A tyrosine lies at the heart of this site, on a strand flanked by a leucine and an arginine, near a helix that carries both positive and hydrophobic side chains. The target is a thioredoxin domain-containing protein from Hippea, or possibly one domain of it, and the binder is a helical miniprotein of 76 residues.

Target sequence: MKELDSKEEFESFIQNKKPSIVVFSTHDCATCKPVKDKIASRFKDIDAANIYLDDVRELAGELSIFNVPVVCIYLEGKELYRFIRVFSLDKIEEKINRIMEFI

Starting binder: PPLVTTEEARALERRVARMLREIPPSDAGAKERLYELRQELAGIQARAENEEAFQTVQRIKEMVGDKILVIRKANQ

A model of the two together, with the target as the first chain:
Amino acid sequence: MKELDSKEEFESFIQNKKPSIVVFSTHDCATCKPVKDKIASRFKDIDAANIYLDDVRELAGELSIFNVPVVCIYLEGKELYRFIRVFSLDKIEEKINRIMEFI
Amino acid sequence: PPLVTTEEARALERRVARMLREIPPSDAGAKERLYELRQELAGIQARAENEEAFQTVQRIKEMVGDKILVIRKANQ
């Protein structure tokens, strides 16, 4: 899974006309690694990346992310879906598939 | 600001669903308003009194995202 190291890399990563998945994590988040691994395994053909918000704290505030992990789906620089707390990989896949129907 | 109850979240869900059905897909201007609504809903979700209210607002945000896709398709 790609690692995004700055706000600028994040902003560039999400601009595509195809859906992108971003996992928001921190270095001390024990539950974040399983989420990253599950996303990478399930979505091999989708652009997916992780960003450590403790390395880019201004971004956490701008996105109103106060607890991790959070998984977001982006299209053309805009967040279309956000998954907080209880994750369903099936639900994330459902939304990816729906986006693919409309692009 | 007061917490958002489960009952209030479910009433909001019905109101937003009705509003979304009334937006014609050809209304390109609605896309920006729906992105703004998602931001407002994030604030409401943060004030949810319990998990059921939180997940109810989560469903609302997903419905809005789905409608944005419909509008995008109709106007590309």

Every structure here is modelled, and every effect on binding is a computer's judgment of the interface, never a measurement. Each trial alters the best design so far, called the incumbent. Changed residues always belong to the binder, and the partners they touch belong to the target.

What happens when phenylalanine 54 goes to leucine and aspartate 66 to alanine? Both sit on the binder's third helix: Phe54 rests on Ile84 and Arg85, while Asp66 hydrogen-bonds to Tyr81 and forms salt bridges with Lys95 and Arg98. Predicted affinity falls sharply, and the binder finds no reliable placement. Alanine cannot make those polar bonds, though the smaller leucine may contribute too.

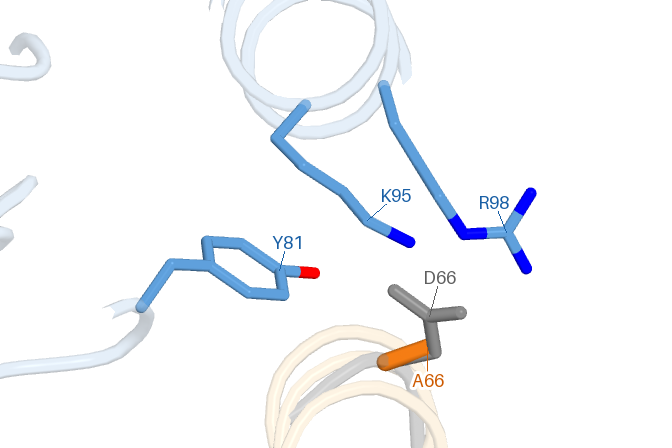
Aspartate 66 to alanine, overlaid on the earlier pose near Tyr81, Lys95 and Arg98, with the old side chain gray, the new one orange and the target's residues blue. These views use one predicted model apiece and draw its polar contacts as dashes; the description keeps to bonds found in a majority of the models.

How about phenylalanine 54 to threonine with glutamate 62 to proline? Phe54 covers the Ile84 and Arg85 loop, and Glu62 pairs with Lys91 and leans on Lys95. The variant comes out far behind in the prediction, its position uncertain. Proline removes a charge and tends to break helices, while threonine offers much less surface than a ring.

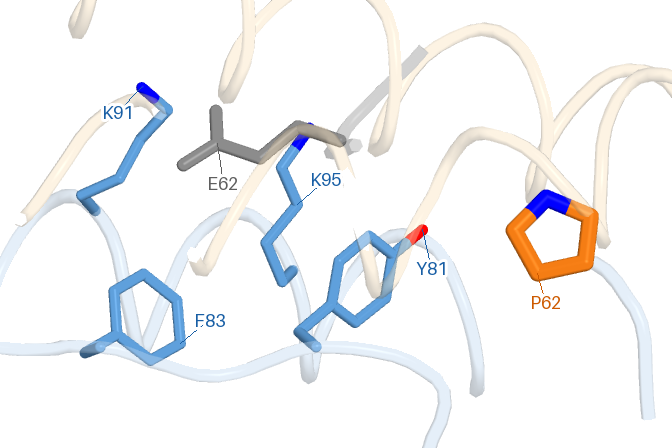
Glutamate 62 to proline, overlaid on the earlier pose near target Tyr81, Lys91 and Lys95.

What follows from glutamate 62 to leucine and leucine 69 to isoleucine? Glu62 bridges to Lys91, and Leu69 nestles among Leu80, Tyr81, Arg98, Ile99 and Phe102. The pair is predicted to weaken binding. Leu62 adds contact with Tyr81 and Phe83 but forfeits the salt bridge, Ile69 misses Arg98, and several binder residues lose contacts with Leu80. The added hydrophobic surface apparently cannot cover these losses.

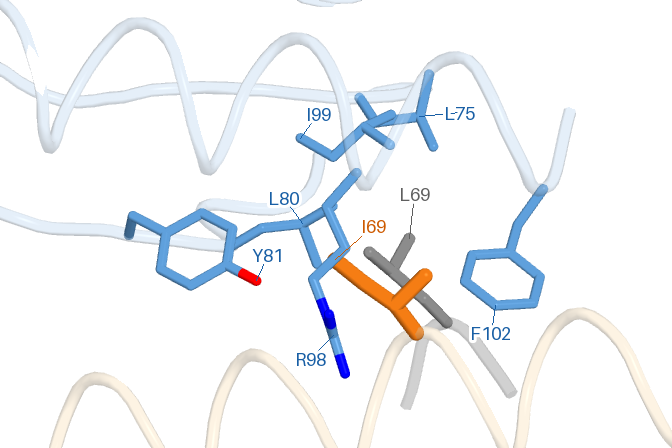
Leucine 69 to isoleucine among target Leu80, Tyr81, Arg98, Ile99 and Phe102.

Suppose leucine 69 to isoleucine comes instead with isoleucine 68 to phenylalanine, where the old side chain touches Leu80? Predicted affinity is lower. Phe68 reaches Lys78 as well, but Ile69 again misses Arg98, and the binder's Tyr35 leaves Leu80. Isoleucine branches close to the backbone and may fit this hollow less well, though neither trial tests it alone.

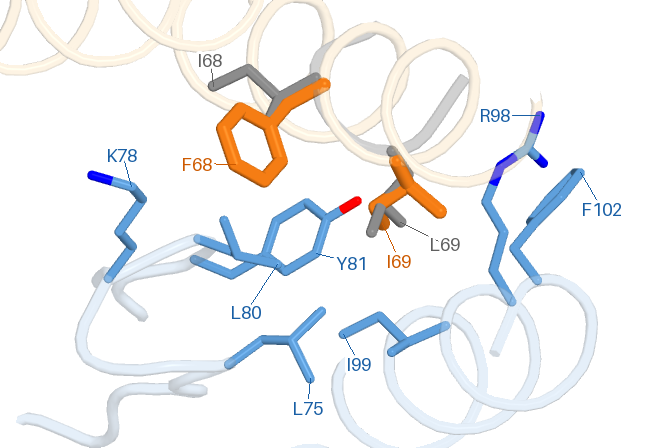
Leucine 69 to isoleucine and isoleucine 68 to phenylalanine near target Lys78, Leu80 and Arg98.

What of glutamate 51 to arginine and glutamine 76 to tyrosine, at opposite ends of the interface? Glu51 forms a salt bridge with Arg85, and the terminal Gln76 hydrogen-bonds to the backbone of Phe102. The pair is computed to be highly unfavorable, and no dependable complex emerges. Arg51 would face another positive charge, a plausible cause, while the tyrosine's part is unknown.

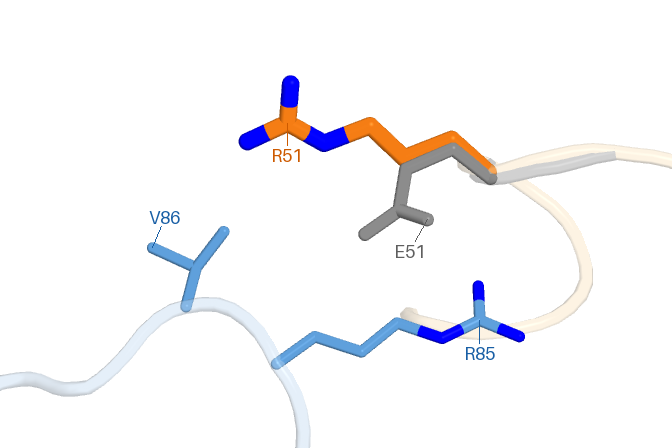
Glutamate 51 to arginine, overlaid on the earlier pose near target Arg85 and Val86.

Where do phenylalanine 54 to tyrosine and aspartate 66 to glutamate lead? The ring lies against Ile84 and Arg85, and the acid links Tyr81, Lys95 and Arg98. Predicted affinity falls. Tyr54 keeps only Arg85 and Glu66 only Arg98, although the binder's Glu62 picks up Tyr81 and a salt bridge to Lys95. Even with the charge preserved, an extra carbon seems to misplace the acid.

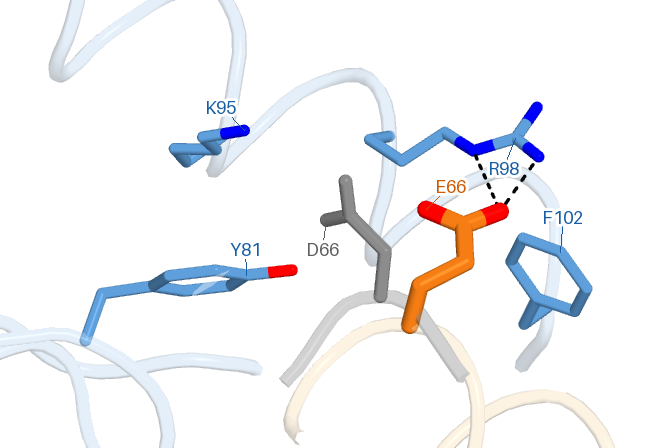
Aspartate 66 to glutamate near target Tyr81, Lys95 and Arg98.

How does the design respond to arginine 38 to alanine and glutamate 62 to arginine? Arg38, on the second helix, pairs with Glu79, touches Leu80 and hydrogen-bonds to its backbone; Glu62 pairs with Lys91. Predicted affinity drops steeply, leaving the docking unresolved. Arg62 would probably repel the target's lysines, and alanine gives up most of Arg38's reach.

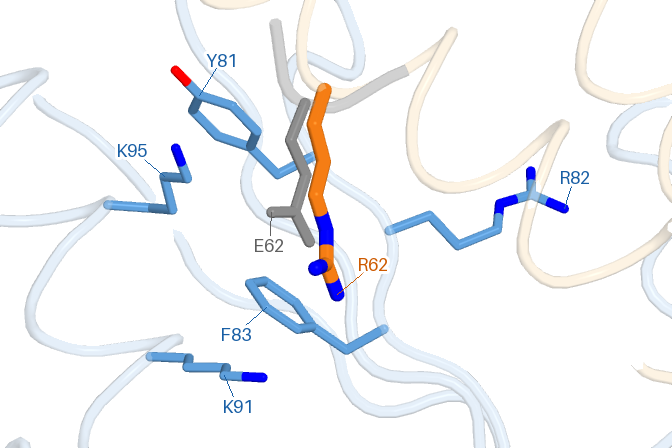
Glutamate 62 to arginine near target Tyr81, Lys91 and Lys95.

What if aspartate 66 goes to glutamate and leucine 69 to asparagine? These residues lie a helical turn apart, and both contact Tyr81 and Arg98. The changes are predicted to weaken binding greatly, with no trustworthy arrangement of the chains. A polar amide probably suits the hydrophobic hollow poorly, and the longer acid may compound the problem.

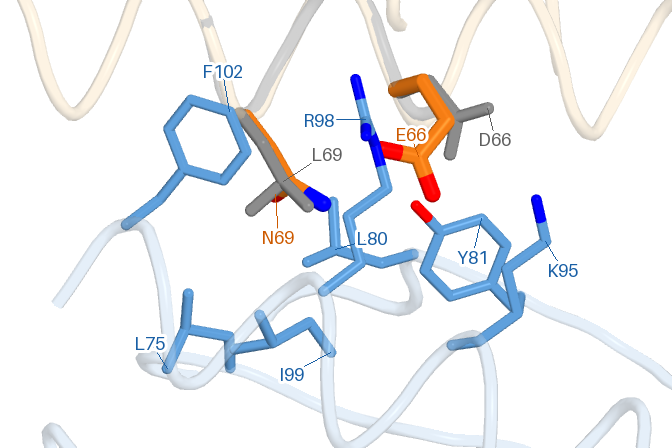
Leucine 69 to asparagine and aspartate 66 to glutamate, overlaid on the earlier pose near target Tyr81, Arg98 and Ile99.

Do glutamate 51 to glutamine and glutamate 62 to aspartate matter, given the old salt bridges to Arg85 and Lys91 respectively? The variant lands far behind in the prediction. Gln51 still hydrogen-bonds to Arg85, but without a charge, and the shorter Asp62 only grazes Tyr81 and Lys95. Both bridges vanish, suggesting that charge and reach each count.

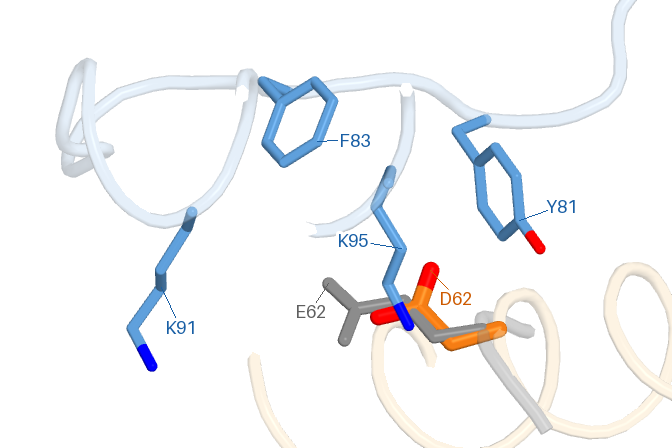
Glutamate 62 to aspartate near target Tyr81, Lys91 and Lys95.

And aspartate 66 to glutamate with leucine 69 to methionine, again in the pair that shares Tyr81 and Arg98? Predicted affinity is much lower, and the model cannot settle on a binding position. Methionine is hydrophobic but longer and more flexible than leucine, so shape may matter here, although the glutamate could also be responsible.

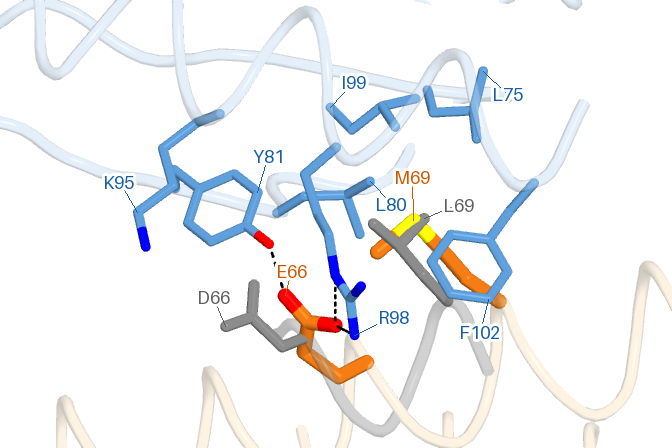
Leucine 69 to methionine and aspartate 66 to glutamate near target Tyr81, Arg98 and Ile99.

What comes of phenylalanine 54 to glutamate and isoleucine 68 to leucine? Phe54 contacts Ile84 and Arg85, and Ile68 contacts Leu80. The combination is computed to be strongly unfavorable. Glu54 gains a salt bridge with Arg85 but leaves Ile84, which the binder's Gln45 now touches, and Leu68 holds no lasting contact. A new charge pair seems a poor trade for the lost hydrophobic packing.

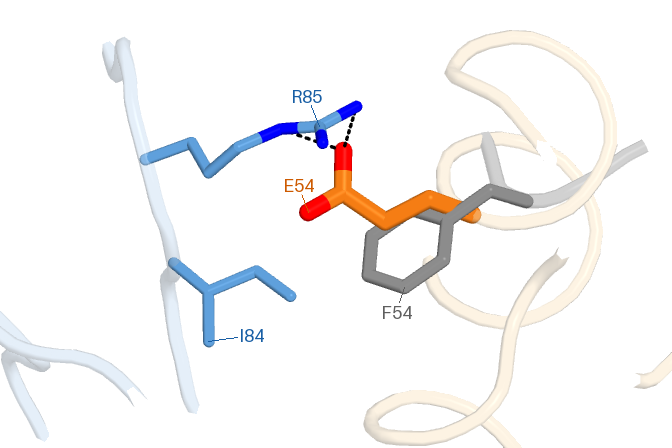
Phenylalanine 54 to glutamate beside target Ile84 and Arg85.

How do glutamate 62 to phenylalanine and glutamine 76 to isoleucine fare, replacing the link to Lys91 and the hydrogen bond to Phe102? They come out behind in the prediction. Phe62 lies against Tyr81, Phe83 and both lysines, while Ile76 merely brushes Phe102, and the binder's Tyr35 and Arg38 lose contacts with Leu80. As with leucine at 62, packing appears not to replace the polar bonds given up.

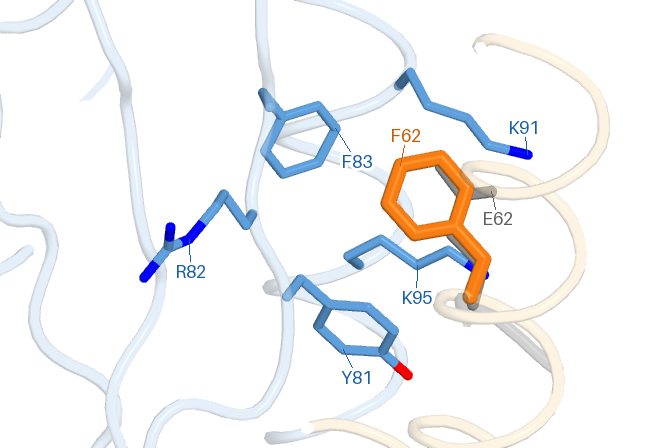
Glutamate 62 to phenylalanine among target Tyr81, Phe83, Lys91 and Lys95.

What about glutamate 62 to lysine and leucine 69 to alanine? Glu62 faces Lys91 and Lys95, and Leu69 fills the hollow beside Ile99 and Phe102. Predicted affinity falls a long way, and the binder's placement becomes unreliable. Like charges would meet at one position and a gap would open at the other, and either might suffice.

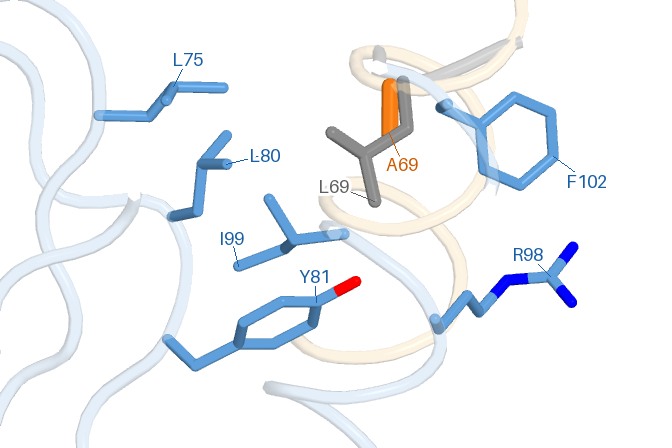
Leucine 69 to alanine, overlaid on the earlier pose near target Tyr81, Ile99 and Phe102.

What is the effect of arginine 38 to isoleucine and arginine 72 to tyrosine? Arg38 engages Glu79 and Leu80, while Arg72 touches Leu75 and forms a salt bridge with Glu76. Predicted affinity rises greatly, and this design becomes the incumbent. Ile38 stays against Leu80, and Tyr72 spreads over Leu75, Glu76 and Ile103, hydrogen-bonding to Glu76. Elsewhere the binder's Tyr35 reaches Glu79, its Ala46 meets Phe66, and its Glu62 bridges to Lys95. Closer packing along this edge may outweigh the lost salt bridges, though the credit cannot be divided.

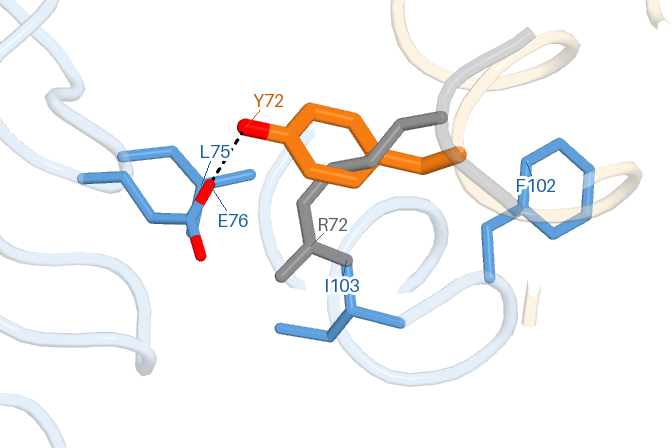
Arginine 72 to tyrosine near target Leu75, Glu76 and Ile103.

What happens with tyrosine 72 to arginine and glutamine 76 to arginine? Tyr72 covers Leu75, Glu76 and Ile103, and Gln76 now bonds to the backbones of Phe102 and Ile103. The pair is predicted to weaken binding severely. Arg72 recovers its salt bridge with Glu76, but neither arginine touches Ile103, and the binder's Glu62 loses its bridge to Lys95. This hints that the ring is valuable, with Arg76 clouding the comparison.

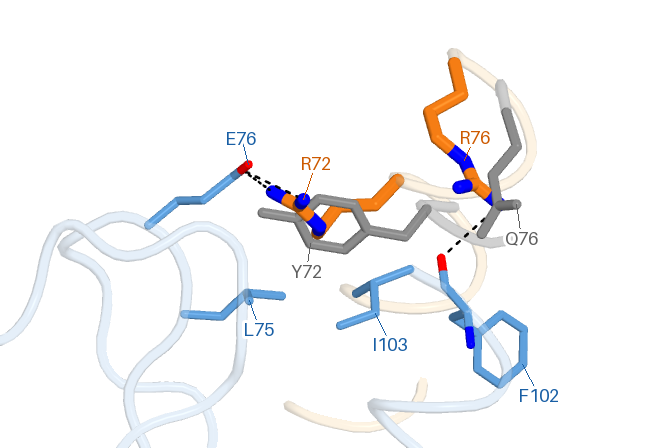
Tyrosine 72 to arginine and glutamine 76 to arginine near target Glu76, Phe102 and Ile103.

How about lysine 61 to methionine and valine 64 to threonine? Lys61 sits close to the similarly charged Arg82, and Val64 has no steady partner. This variant comes out ahead in the prediction and takes over as incumbent. Met61 lies along Arg82, while Thr64 still makes no regular contact. The binder's Gln39 gains a hydrogen bond to Glu79, and its Glu62 and Asp66 settle against Tyr81. Relief of repulsion is the likely reason, although methionine is not tested alone.

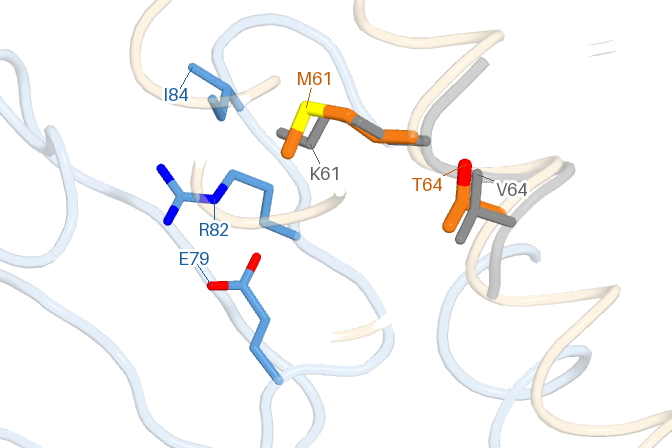
Lysine 61 to methionine and valine 64 to threonine near target Glu79, Arg82 and Ile84.

Does anything follow from proline 1 to asparagine and glutamate 13 to arginine, at the binder's tip and on its first helix, where neither engages the target? Predicted affinity is about the same, and the incumbent stays. The new residues are also out of contact, which probably explains the indifference.

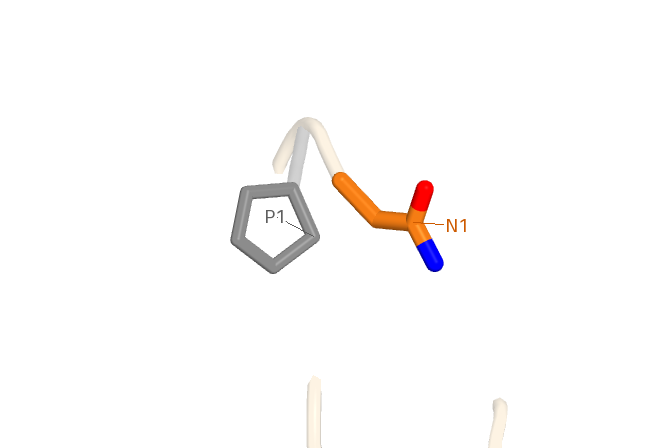
Proline 1 to asparagine, with no target residue close enough to be drawn.

What of isoleucine 38 to valine and aspartate 66 to serine? Ile38 now touches Glu79 and Leu80, and Asp66 holds Tyr81, Lys95 and Arg98. The changes are computed to be unfavorable. Val38 no longer reaches Leu80, and Ser66 keeps the hydrogen bonds to Tyr81 but loses the salt bridges. Either loss could account for the decline, which a new bridge from binder Lys31 to target Glu76 does not offset.

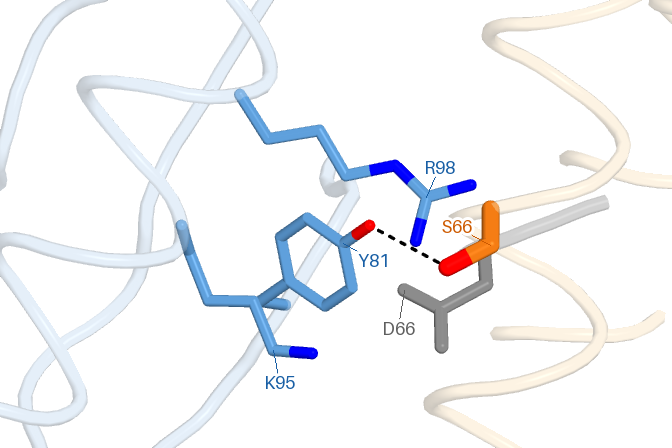
Aspartate 66 to serine near target Tyr81, Lys95 and Arg98.

Where do valine 16 to isoleucine and glutamine 58 to serine leave things? Val16 has no steady contact, and Gln58 hydrogen-bonds to the backbone of Arg82. Predicted affinity is essentially unchanged, so neither change is kept. Neither new residue engages the target, suggesting that this hydrogen bond is dispensable.

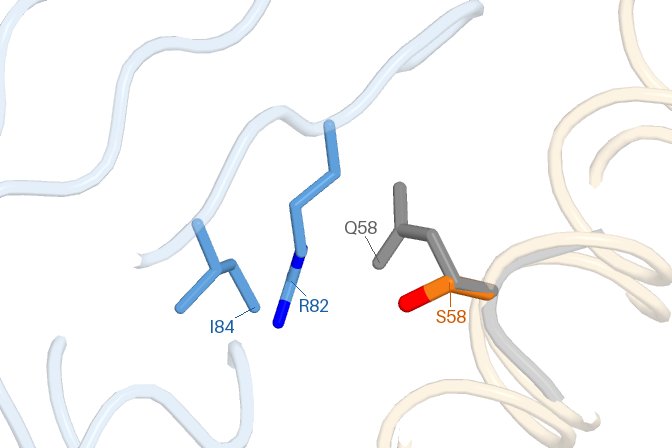
Glutamine 58 to serine near target Arg82 and Ile84.

The best design overall carries arginine 38 to isoleucine, lysine 61 to methionine, valine 64 to threonine and arginine 72 to tyrosine. It comes out far ahead of the start in the prediction, with a confidently modelled interface.

Final binder: PPLVTTEEARALERRVARMLREIPPSDAGAKERLYELIQELAGIQARAENEEAFQTVQRIMEMTGDKILVIYKANQ

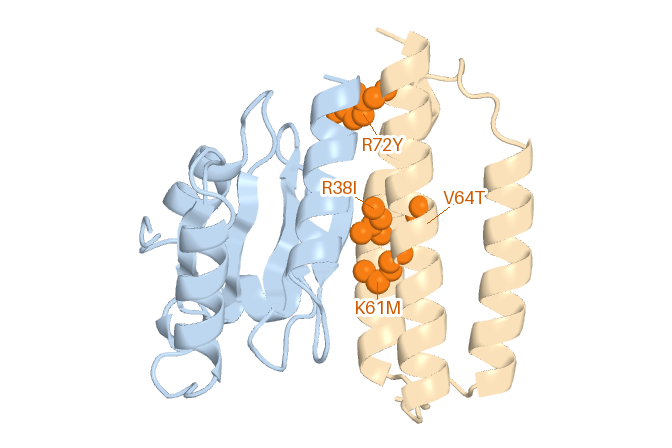
The final complex, with the target pale blue, the binder pale orange and the side chains that differ from the start as orange spheres.

For this target, the predictions favor a helix that presents acids of the appropriate length: Glu51 to Arg85, Glu62 to Lys91 and Lys95, and Asp66 to Tyr81, Lys95 and Arg98. They favor hydrophobic support from Phe54 over Ile84, Ile38 and Ile68 against Leu80, and Leu69 in the hollow formed by Tyr81, Arg98, Ile99 and Phe102. They also favor Tyr72 over Leu75 and Glu76, and an uncharged Met61 beside Arg82.

Because the changes come in pairs, each preference is an inference. The predictions argue against positive charges at binder positions 51, 61 and 62, against trading the acids for hydrophobic or neutral residues, and against assuming that a similar side chain will serve equally well at 54, 66 or 69.